The target is a C-type lysozyme inhibitor domain-containing protein from Enterobacterales.

Target sequence: MKKAIIATLAGFTLAGCSQFSHQTESPTEELHYQCGTLPLTITLDKPAQQVSMVLDGEQLKLKQIESASGTQYSDGHYTFWSKGNQAFVQRGENVIIDDCVQK

Starting nanobody, numbered sequentially along the chain: QVQLAETGGGLVQPGGARTLSCAASESIINFPVMGWYRQAPGKPRELVAEIIGKRKKHYGDSLKGRFTISRDNAANTVNLQMNNLAPEDTALYYCNAIRIVGIDSYEYWGQGTQVTVSS

Structure prediction before any mutation:
């Protein structure tokens, strides 16, 4: 009983607790944009090919997808698009945050 | 099917100026990225200028100061003002537009308009 539990815990601790170690340890970078008068902070996770941001009080996680030009991240509803130091955000087909320049 | 139509090409003298215009078959508001590219004989196609969003402009490295891109939403065109033209500016100039819808993006090209700077 105690040996089987210890072996399970040891295997659990030595074989890796995957719940929070690798999924949360991906390197991230904050990108700071000024979009006219609106500051916008993007968290970029290159290994996960994902950006995240807070928009209207909601946390968005947007996956990188193939784009005809620039770099495009989307969840199917919101899109963050960037090229060089410039970016914009769309909801559906509408640009809702425009004229972003990375500070 | 989105169509882009370039106008304003032709023969121009060295030092001259020319404005190219790109008209779209639908509102250019639908294209958050629009621009101009050119291809000279025997050379790869290269970026001349692009507008990202409403106002943010980007120019090819060798073209700064001579060329200006603008959107005219009322006329539904994207224009390229070219000044102080030289023989090395001789090329086929293409309009380009990008439509972005969620997880999709679509790229459109015009057929091009020839600009020839006489030597």
């Amino acid at each position: 009983m105690k040996k089987a539990i210890i072996a399970t815990l040891a295997g659990f601790t030595l074989a890796g607790c995957s719940q929070f170690s690798h999924q949360t340890e991906s390197p991230t970078e904050e990108l700071h944009y000024q979009c006219g008068t609106l500051p916008l902070t993007i968290t970029l996770d290159k290994p996960a090919q994902q950006v995240s941001m807070v928009l209207d009080g909601e946390q968005l996680k947007l996956k990188q997808i193939e784009s005809a030009s620039g770099t495009q991240y989307s969840d199917g509803h919101y899109t963050f698009w960037s090229k060089g130091n410039q970016a914009f955000v769309q909801r559906g087909e509408n640009v809702i945050i425009d004229d972003c320049v990375q500070k | 099917q989105v169509q882009l139509a370039e106008t304003g090409g032709g023969l121009v003298q060295p030092g001259g100026a020319r404005t190219l215009s790109c008209a779209a078959s639908e509102s250019i508001i639908n294209f958050p990225v629009m621009g101009w590219y050119r291809q000279a004989p025997g050379k790869p196609r290269e970026l001349v200028a692009e507008i990202i969003g409403k106002r943010k402009k980007h120019y090819g490295d060798s073209l700064k100061g001579r060329f200006t891109i603008s959107r005219d939403n009322a006329a539904n065109t994207v224009n390229l003002q070219m000044n102080n033209l030289a023989p090395e500016d001789t090329a086929l100039y293409y309009c380009n537009a990008i439509r972005i819808v969620g997880i999709d993006s679509y790229e459109y090209w015009g057929q091009g308009t020839q600009v020839t700077v006489s030597s």

All structures and changes in binding described here are predicted by computation, and none has been measured.

## Round 1: V101T and I103N

The changes V101T and I103N, both in the binder's CDR3, are together predicted to stabilize the complex. Threonine keeps valine's contact with target E93 and adds a backbone hydrogen bond to target Q72, while asparagine largely gives up isoleucine's contact with target I65. Nearby, binder S105 gains a hydrogen bond to target S67, and binder G102 loses its backbone bonds to target Q72 and T79. The benefit may come from this rearranged polar network, though neither change can be credited alone. The variant becomes the template, the design on which subsequent changes are made.

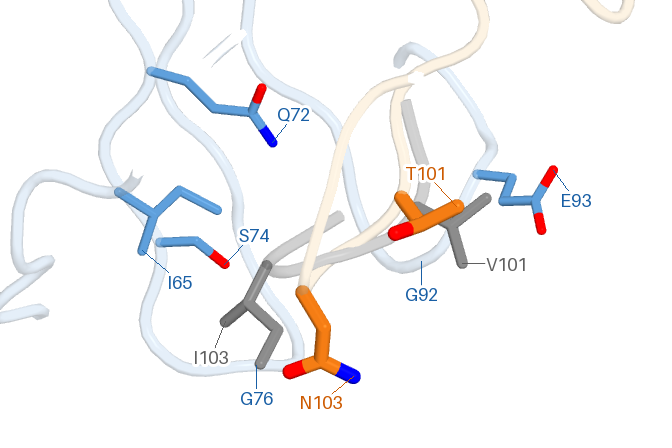
V101T and I103N near target I65, Q72 and E93, with old side chains in gray, new ones in orange and target residues in blue. Dashes in these pictures mark polar contacts in a single prediction; the text follows the consensus of the predictions, so the two can differ.

## Round 2: H58N

H58N, in CDR2, is superior to the template by the score. Histidine has no stable partner on the target, whereas asparagine forms a hydrogen bond with target Q86. Amide groups can both donate and accept hydrogen bonds, and this pairing probably explains the gain. N58 is carried forward.

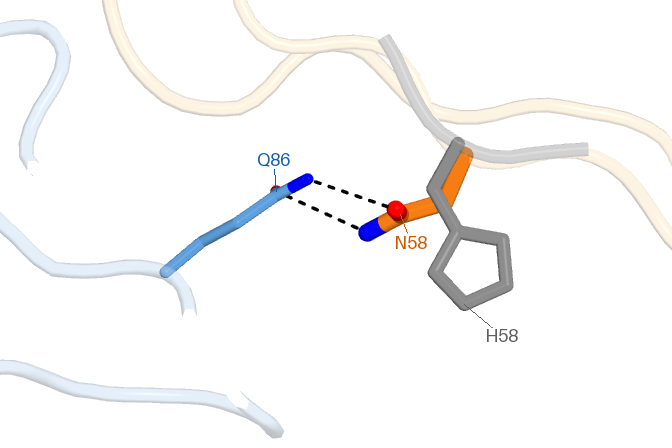
H58N beside target Q86.

## Round 3: S105W

The CDR3 change S105W is predicted to destabilize the complex. Serine hydrogen-bonds to the backbone of target A68; tryptophan bonds instead to that of E66 and lies along the target loop from E66 to A68. Although other contacts also form, binder I52 parts from target Q86 and binder I98 from target S69, suggesting that the bulky ring fits only at a cost elsewhere. The template keeps S105.

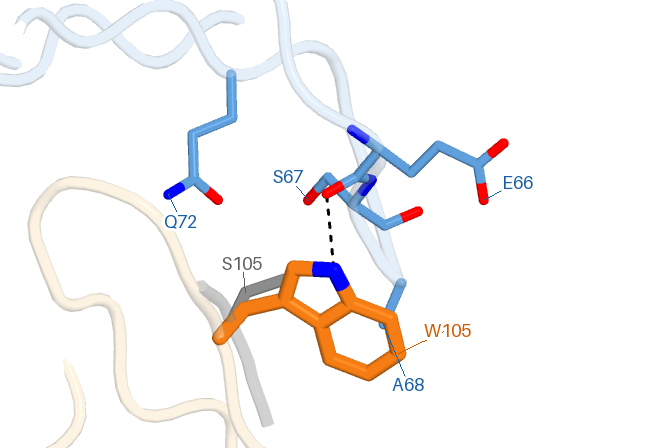
S105W with target E66, S67, A68 and Q72.

## Round 4: E50I and D104E

Combining E50I in CDR2 with D104E in CDR3 gives a design far inferior by the score. Isoleucine cannot maintain the salt bridge between binder E50 and target K83, and the lengthened residue 104 loses its backbone hydrogen bond to target Q72. Leaving the lysine without its countercharge is a plausible cause, but this round cannot separate the two effects. Both changes are discarded.

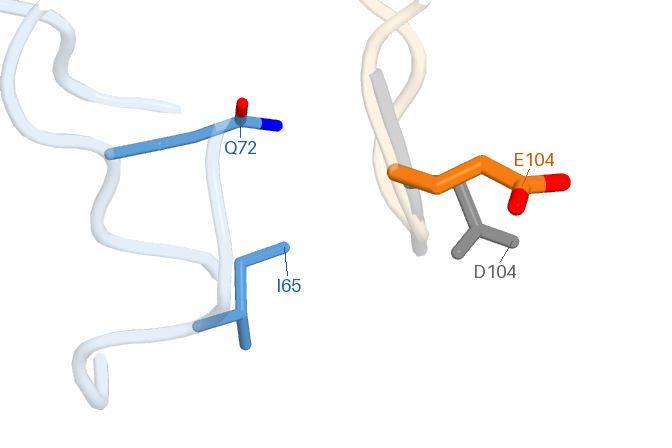
D104E near target I65 and Q72.

## Round 5: P32D and N58S

P32D in CDR1 and N58S in CDR2 are predicted to destabilize the complex severely. Aspartate stays against target F88 and adds a hydrogen bond to target Q90, but the shorter serine loses the bond to target Q86. Binder V33 also leaves F88, and the salt bridge from binder R99 to target E93 breaks. A charge beside an aromatic patch may be costly, as may the loss at position 58. Neither change is kept.

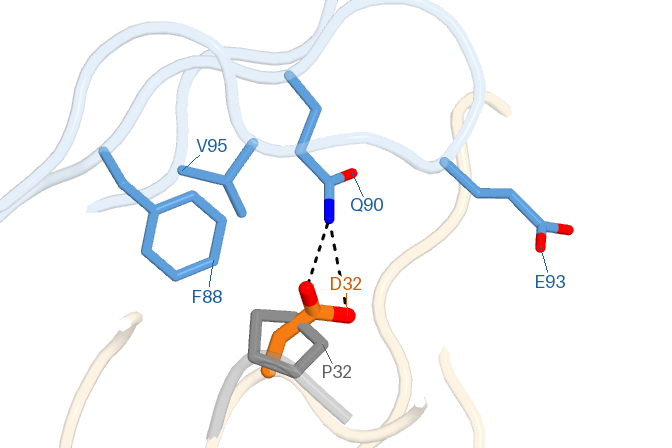
P32D among target F88, Q90, E93 and V95.

## Round 6: I98T and T101R

With I98T and T101R in CDR3, the design is far inferior by the score. Threonine replaces isoleucine's close contact with target S69 by a hydrogen bond. Arginine forms a salt bridge with target E93 but loses the backbone bond to target Q72, while binder G102 and N103 gain hydrogen bonds and R55 loses one. These contacts, many apparently favorable, do not explain so large a decline. The template is unchanged.

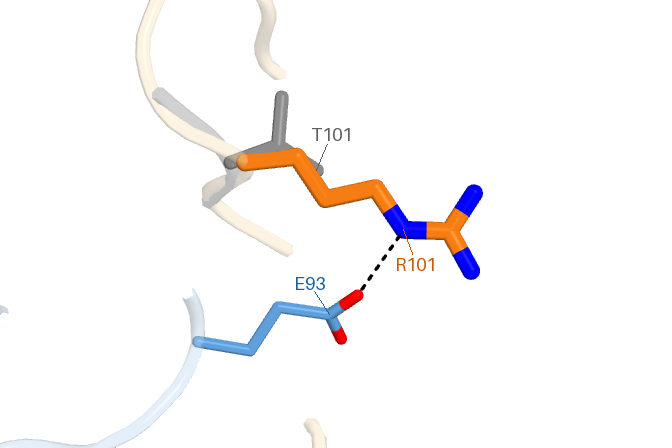
T101R beside target E93.

## Round 7: K54Y and G102P

K54Y in CDR2 and G102P in CDR3 are jointly predicted to stabilize the complex. Tyrosine preserves the backbone hydrogen bond to target D98 and also rests against target V95. Proline preserves the backbone bond to target S74, and its ring meets target G76, H77 and G92, which glycine does not engage. The added surface, and perhaps a stiffer CDR3, appear to outweigh the lost backbone bond from binder R55 to target D99. Both changes enter the template.

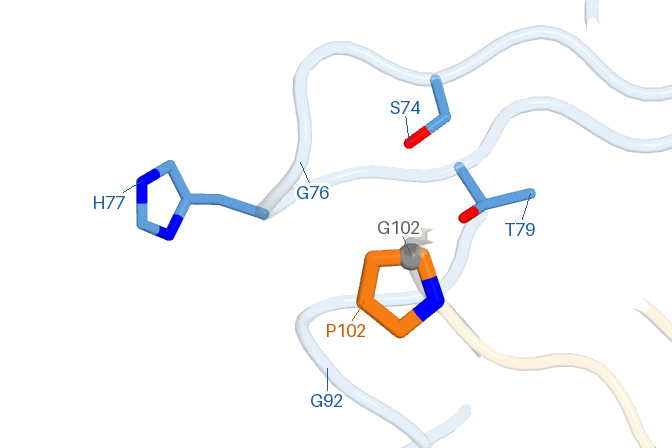
G102P among target S74, G76, H77 and G92.

## Round 8: D104N

D104N, in CDR3, leaves the score essentially unchanged. The backbone hydrogen bond to target Q72 disappears, and asparagine only grazes that residue and target I65. Neither the bond nor the negative charge therefore seems essential. With no advantage to the variant, the template retains D104.

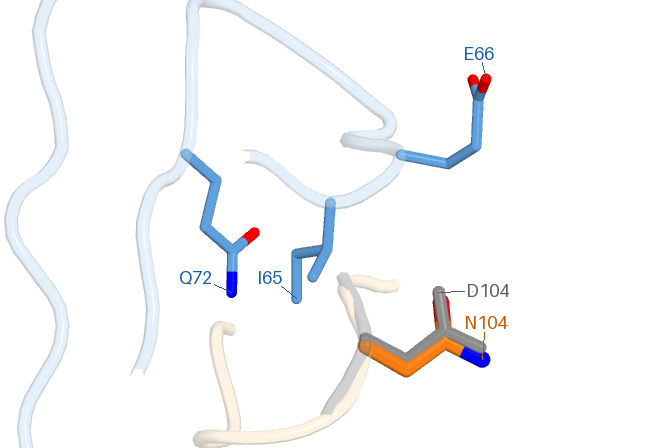
D104N near target I65, E66 and Q72.

## Round 9: T101S

The CDR3 change T101S is predicted neither to stabilize nor to destabilize the complex. Like threonine, serine makes a backbone hydrogen bond to target Q72 and lies against target E93, so the methyl group appears dispensable. New polar contacts from binder Y54 to target V95 and from binder R55 to target D98 bring no net benefit. T101 stays.

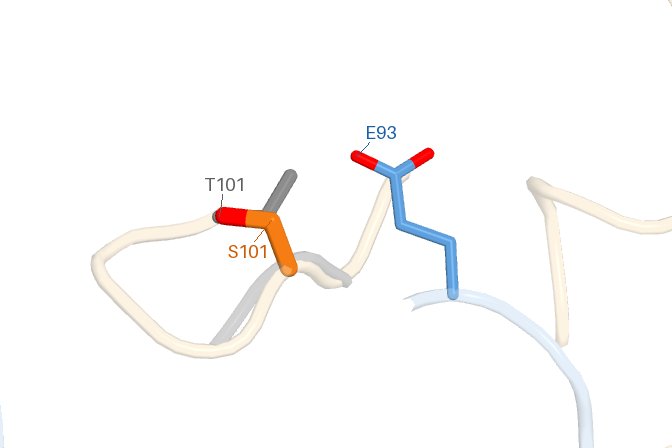
T101S beside target E93.

## Round 10: D104G

By the score, D104G is on a par with the template. Glycine loses the backbone hydrogen bond to target Q72 and makes only marginal contact with the target. D104 is retained, but the tolerance of both glycine and asparagine suggests that this CDR3 position contributes little. It also makes E50I the likelier source of the loss in round 4, although D104E is not tested alone.

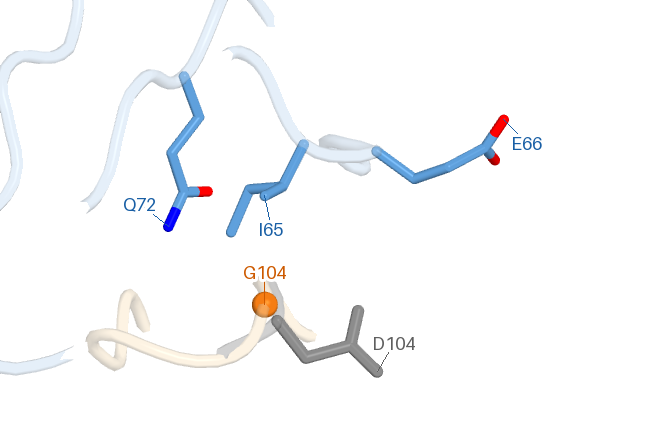
D104G near target I65, E66 and Q72.

## Round 11: R55A and P102N

R55A in CDR2, together with P102N in CDR3, is far inferior by the score. In the template, R55 only brushes target D98 and D99, whereas P102 sits against target G76, H77 and G92. The variant cannot be placed reliably on the target, so its contacts are unknown. Removal of the proline ring is a reasonable suspect, as is the loss of a positive charge near the target's aspartates. Both changes are dropped.

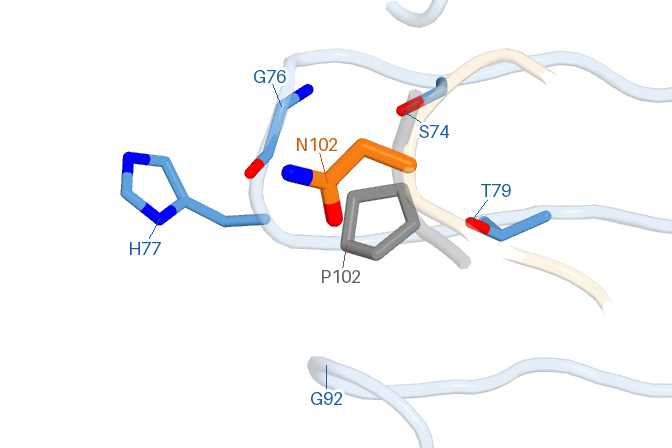
P102N, superimposed on the template's pose, with target S74, G76, H77 and G92.

## Round 12: P102K

On its own, P102K is predicted to destabilize the complex. Lysine maintains the backbone hydrogen bond to target S74 and the contact with target G76, but no longer engages target H77 or G92. A compact ring seems to fit these loops better than a long, flexible, charged chain, and this single change supports a contribution from proline itself. P102 remains in the template.

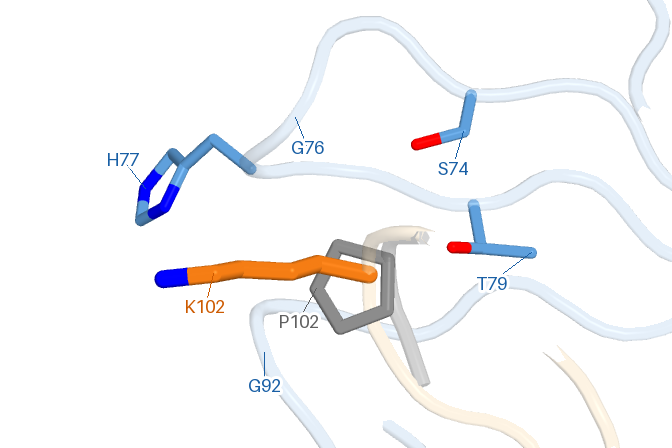
P102K among target S74, G76, H77 and G92.

## Round 13: P32F and E50D

A large destabilization is predicted for P32F in CDR1 combined with E50D in CDR2. Phenylalanine still touches target F88 and extends to target V95, but binder Y54 loses its own contact with V95, as though the rings compete. Aspartate keeps the charge at position 50 yet loses the salt bridge to target K83, presumably for lack of reach. Either effect could contribute, and the template stands.

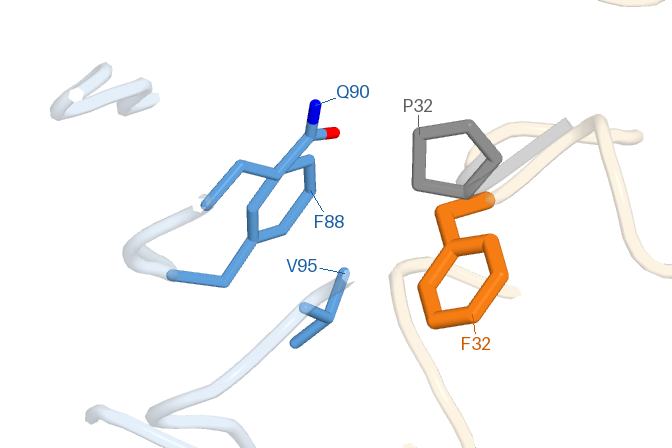
P32F with target F88, Q90 and V95.

## Round 14: Y54M

Y54M, in CDR2, scores about the same as the template. Methionine keeps the backbone hydrogen bond to target D98 and gives up the contact with target V95. That contact thus appears to be worth little, which points to G102P as the more important change in round 7. Y54 is retained.

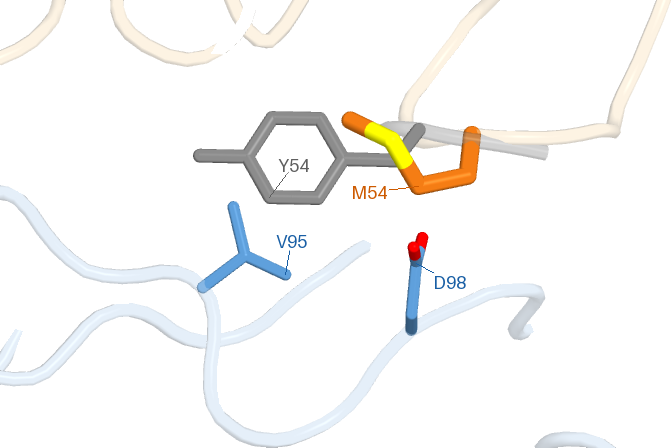
Y54M near target V95 and D98.

## Round 15: S105D and Y106R

The adjacent CDR3 changes S105D and Y106R are inferior by the score. Aspartate keeps serine's hydrogen bonds to target S67 and the A68 backbone but not the one to target Q72, and arginine lacks even tyrosine's glancing contact with A68. Despite some gains elsewhere, binder I98 separates from target S69 and binder P102 loses its backbone bond to target S74. The pair may disturb the seating of the whole loop, and it is not adopted.

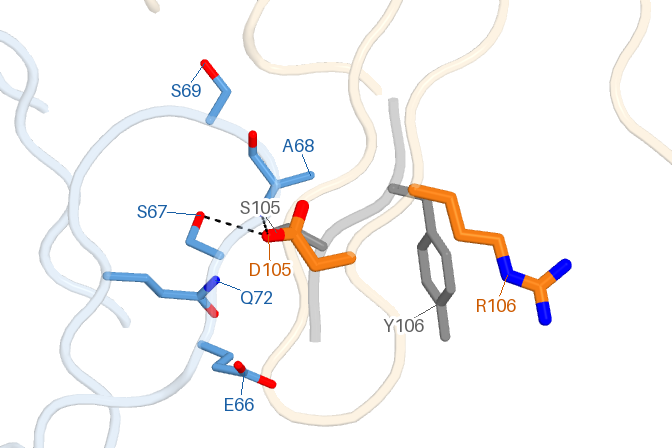
S105D and Y106R with target S67, A68, S69 and Q72.

## Round 16: P32Y and G53S

P32Y in CDR1 and G53S in CDR2 are predicted to destabilize the complex. Like phenylalanine, tyrosine spans target F88 and V95, while serine forms a hydrogen bond to target D98 that glycine lacks. Binder Y54, however, loses its hold on both V95 and D98. The new side chains seem to displace existing interactions instead of adding to them. The template keeps P32 and G53.

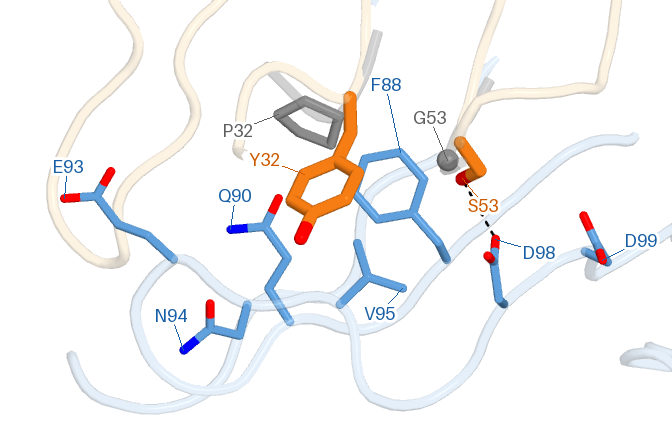
P32Y and G53S near target F88, V95 and D98.

## Round 17: P32D and I52S

Pairing P32D in CDR1 with I52S in CDR2 yields a design far inferior by the score. Aspartate exchanges proline's contact with target F88 for a hydrogen bond to target Q90. Isoleucine covers target W81, K83, Q86 and F88, but serine reaches only the aromatic residues, and binder N58 loses its bond to Q86. As in round 5, binder V33 leaves F88 and binder R99 loses its salt bridge to target E93. This recurrence implicates P32D without isolating it. Neither change is carried forward.

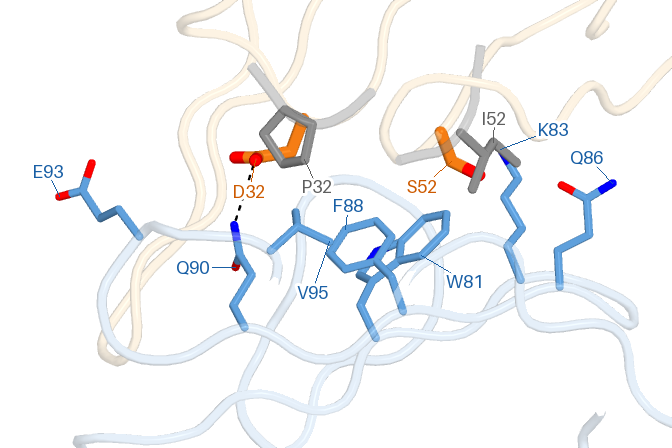
I52S and P32D among target W81, K83, Q86, F88 and Q90.

## Round 18: P102R and E107N

P102R and E107N, both in CDR3, are predicted to destabilize the complex. Arginine keeps the backbone hydrogen bond to target S74 and the contacts with target G76 and G92, but, like lysine, it loses target H77. Asparagine lies more closely against target A68 than glutamate does, which apparently fails to compensate. The template is retained.

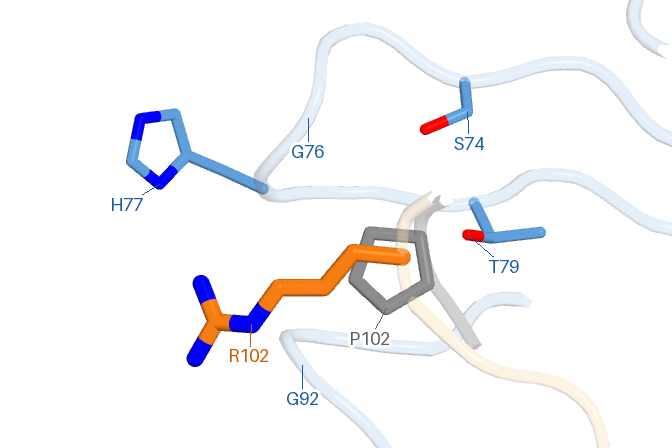
P102R among target S74, G76, H77 and G92.

## The final design and the target's preferences

The best design is the template established in round 7, which carries K54Y, H58N, V101T, G102P and I103N. It is far superior to the starting nanobody by the score, and its interface is predicted with confidence.

Final sequence: QVQLAETGGGLVQPGGARTLSCAASESIINFPVMGWYRQAPGKPRELVAEIIGYRKKNYGDSLKGRFTISRDNAANTVNLQMNNLAPEDTALYYCNAIRITPNDSYEYWGQGTQVTVSS

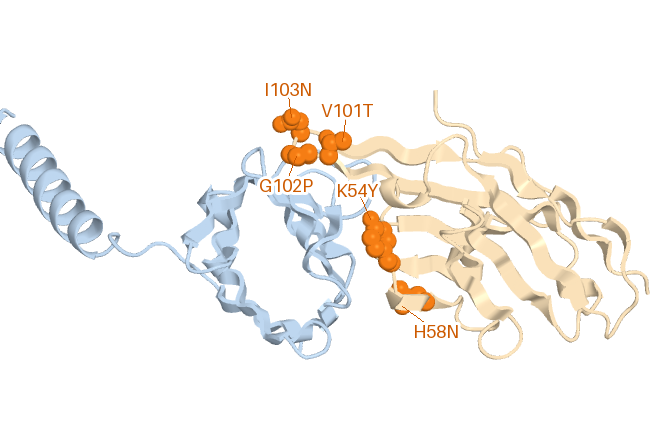
The final complex, with the target in pale blue, the binder in pale orange and the side chains that differ from the start as orange spheres.

The predictions favor a binder that covers target W81 and F88 with nonpolar side chains of modest size, here P32, V33, I52 and I100, although V33 and I100 are never varied. Around this patch they favor polar residues of the appropriate reach: glutamate at binder position 50 for target K83, and asparagine at 58 for target Q86. In CDR3 they favor proline at 102 against target G76, H77 and G92, a small hydroxyl-bearing residue at 101, and serine at 105 beside target S67 and A68. Binder positions 54 and 104, which hydrogen-bond through the backbone, are more permissive.

The changes to avoid, on the same predictions, are long charged side chains at 102 and a bulky ring at 105. Less certainly, because the evidence comes from paired changes, they include acidic or aromatic residues at 32, shorter side chains at 50 or 52, and added charge at 101 or 105. A new hydrogen bond or salt bridge is no guarantee of a predicted gain against this target, particularly when it displaces contacts that the binder already makes.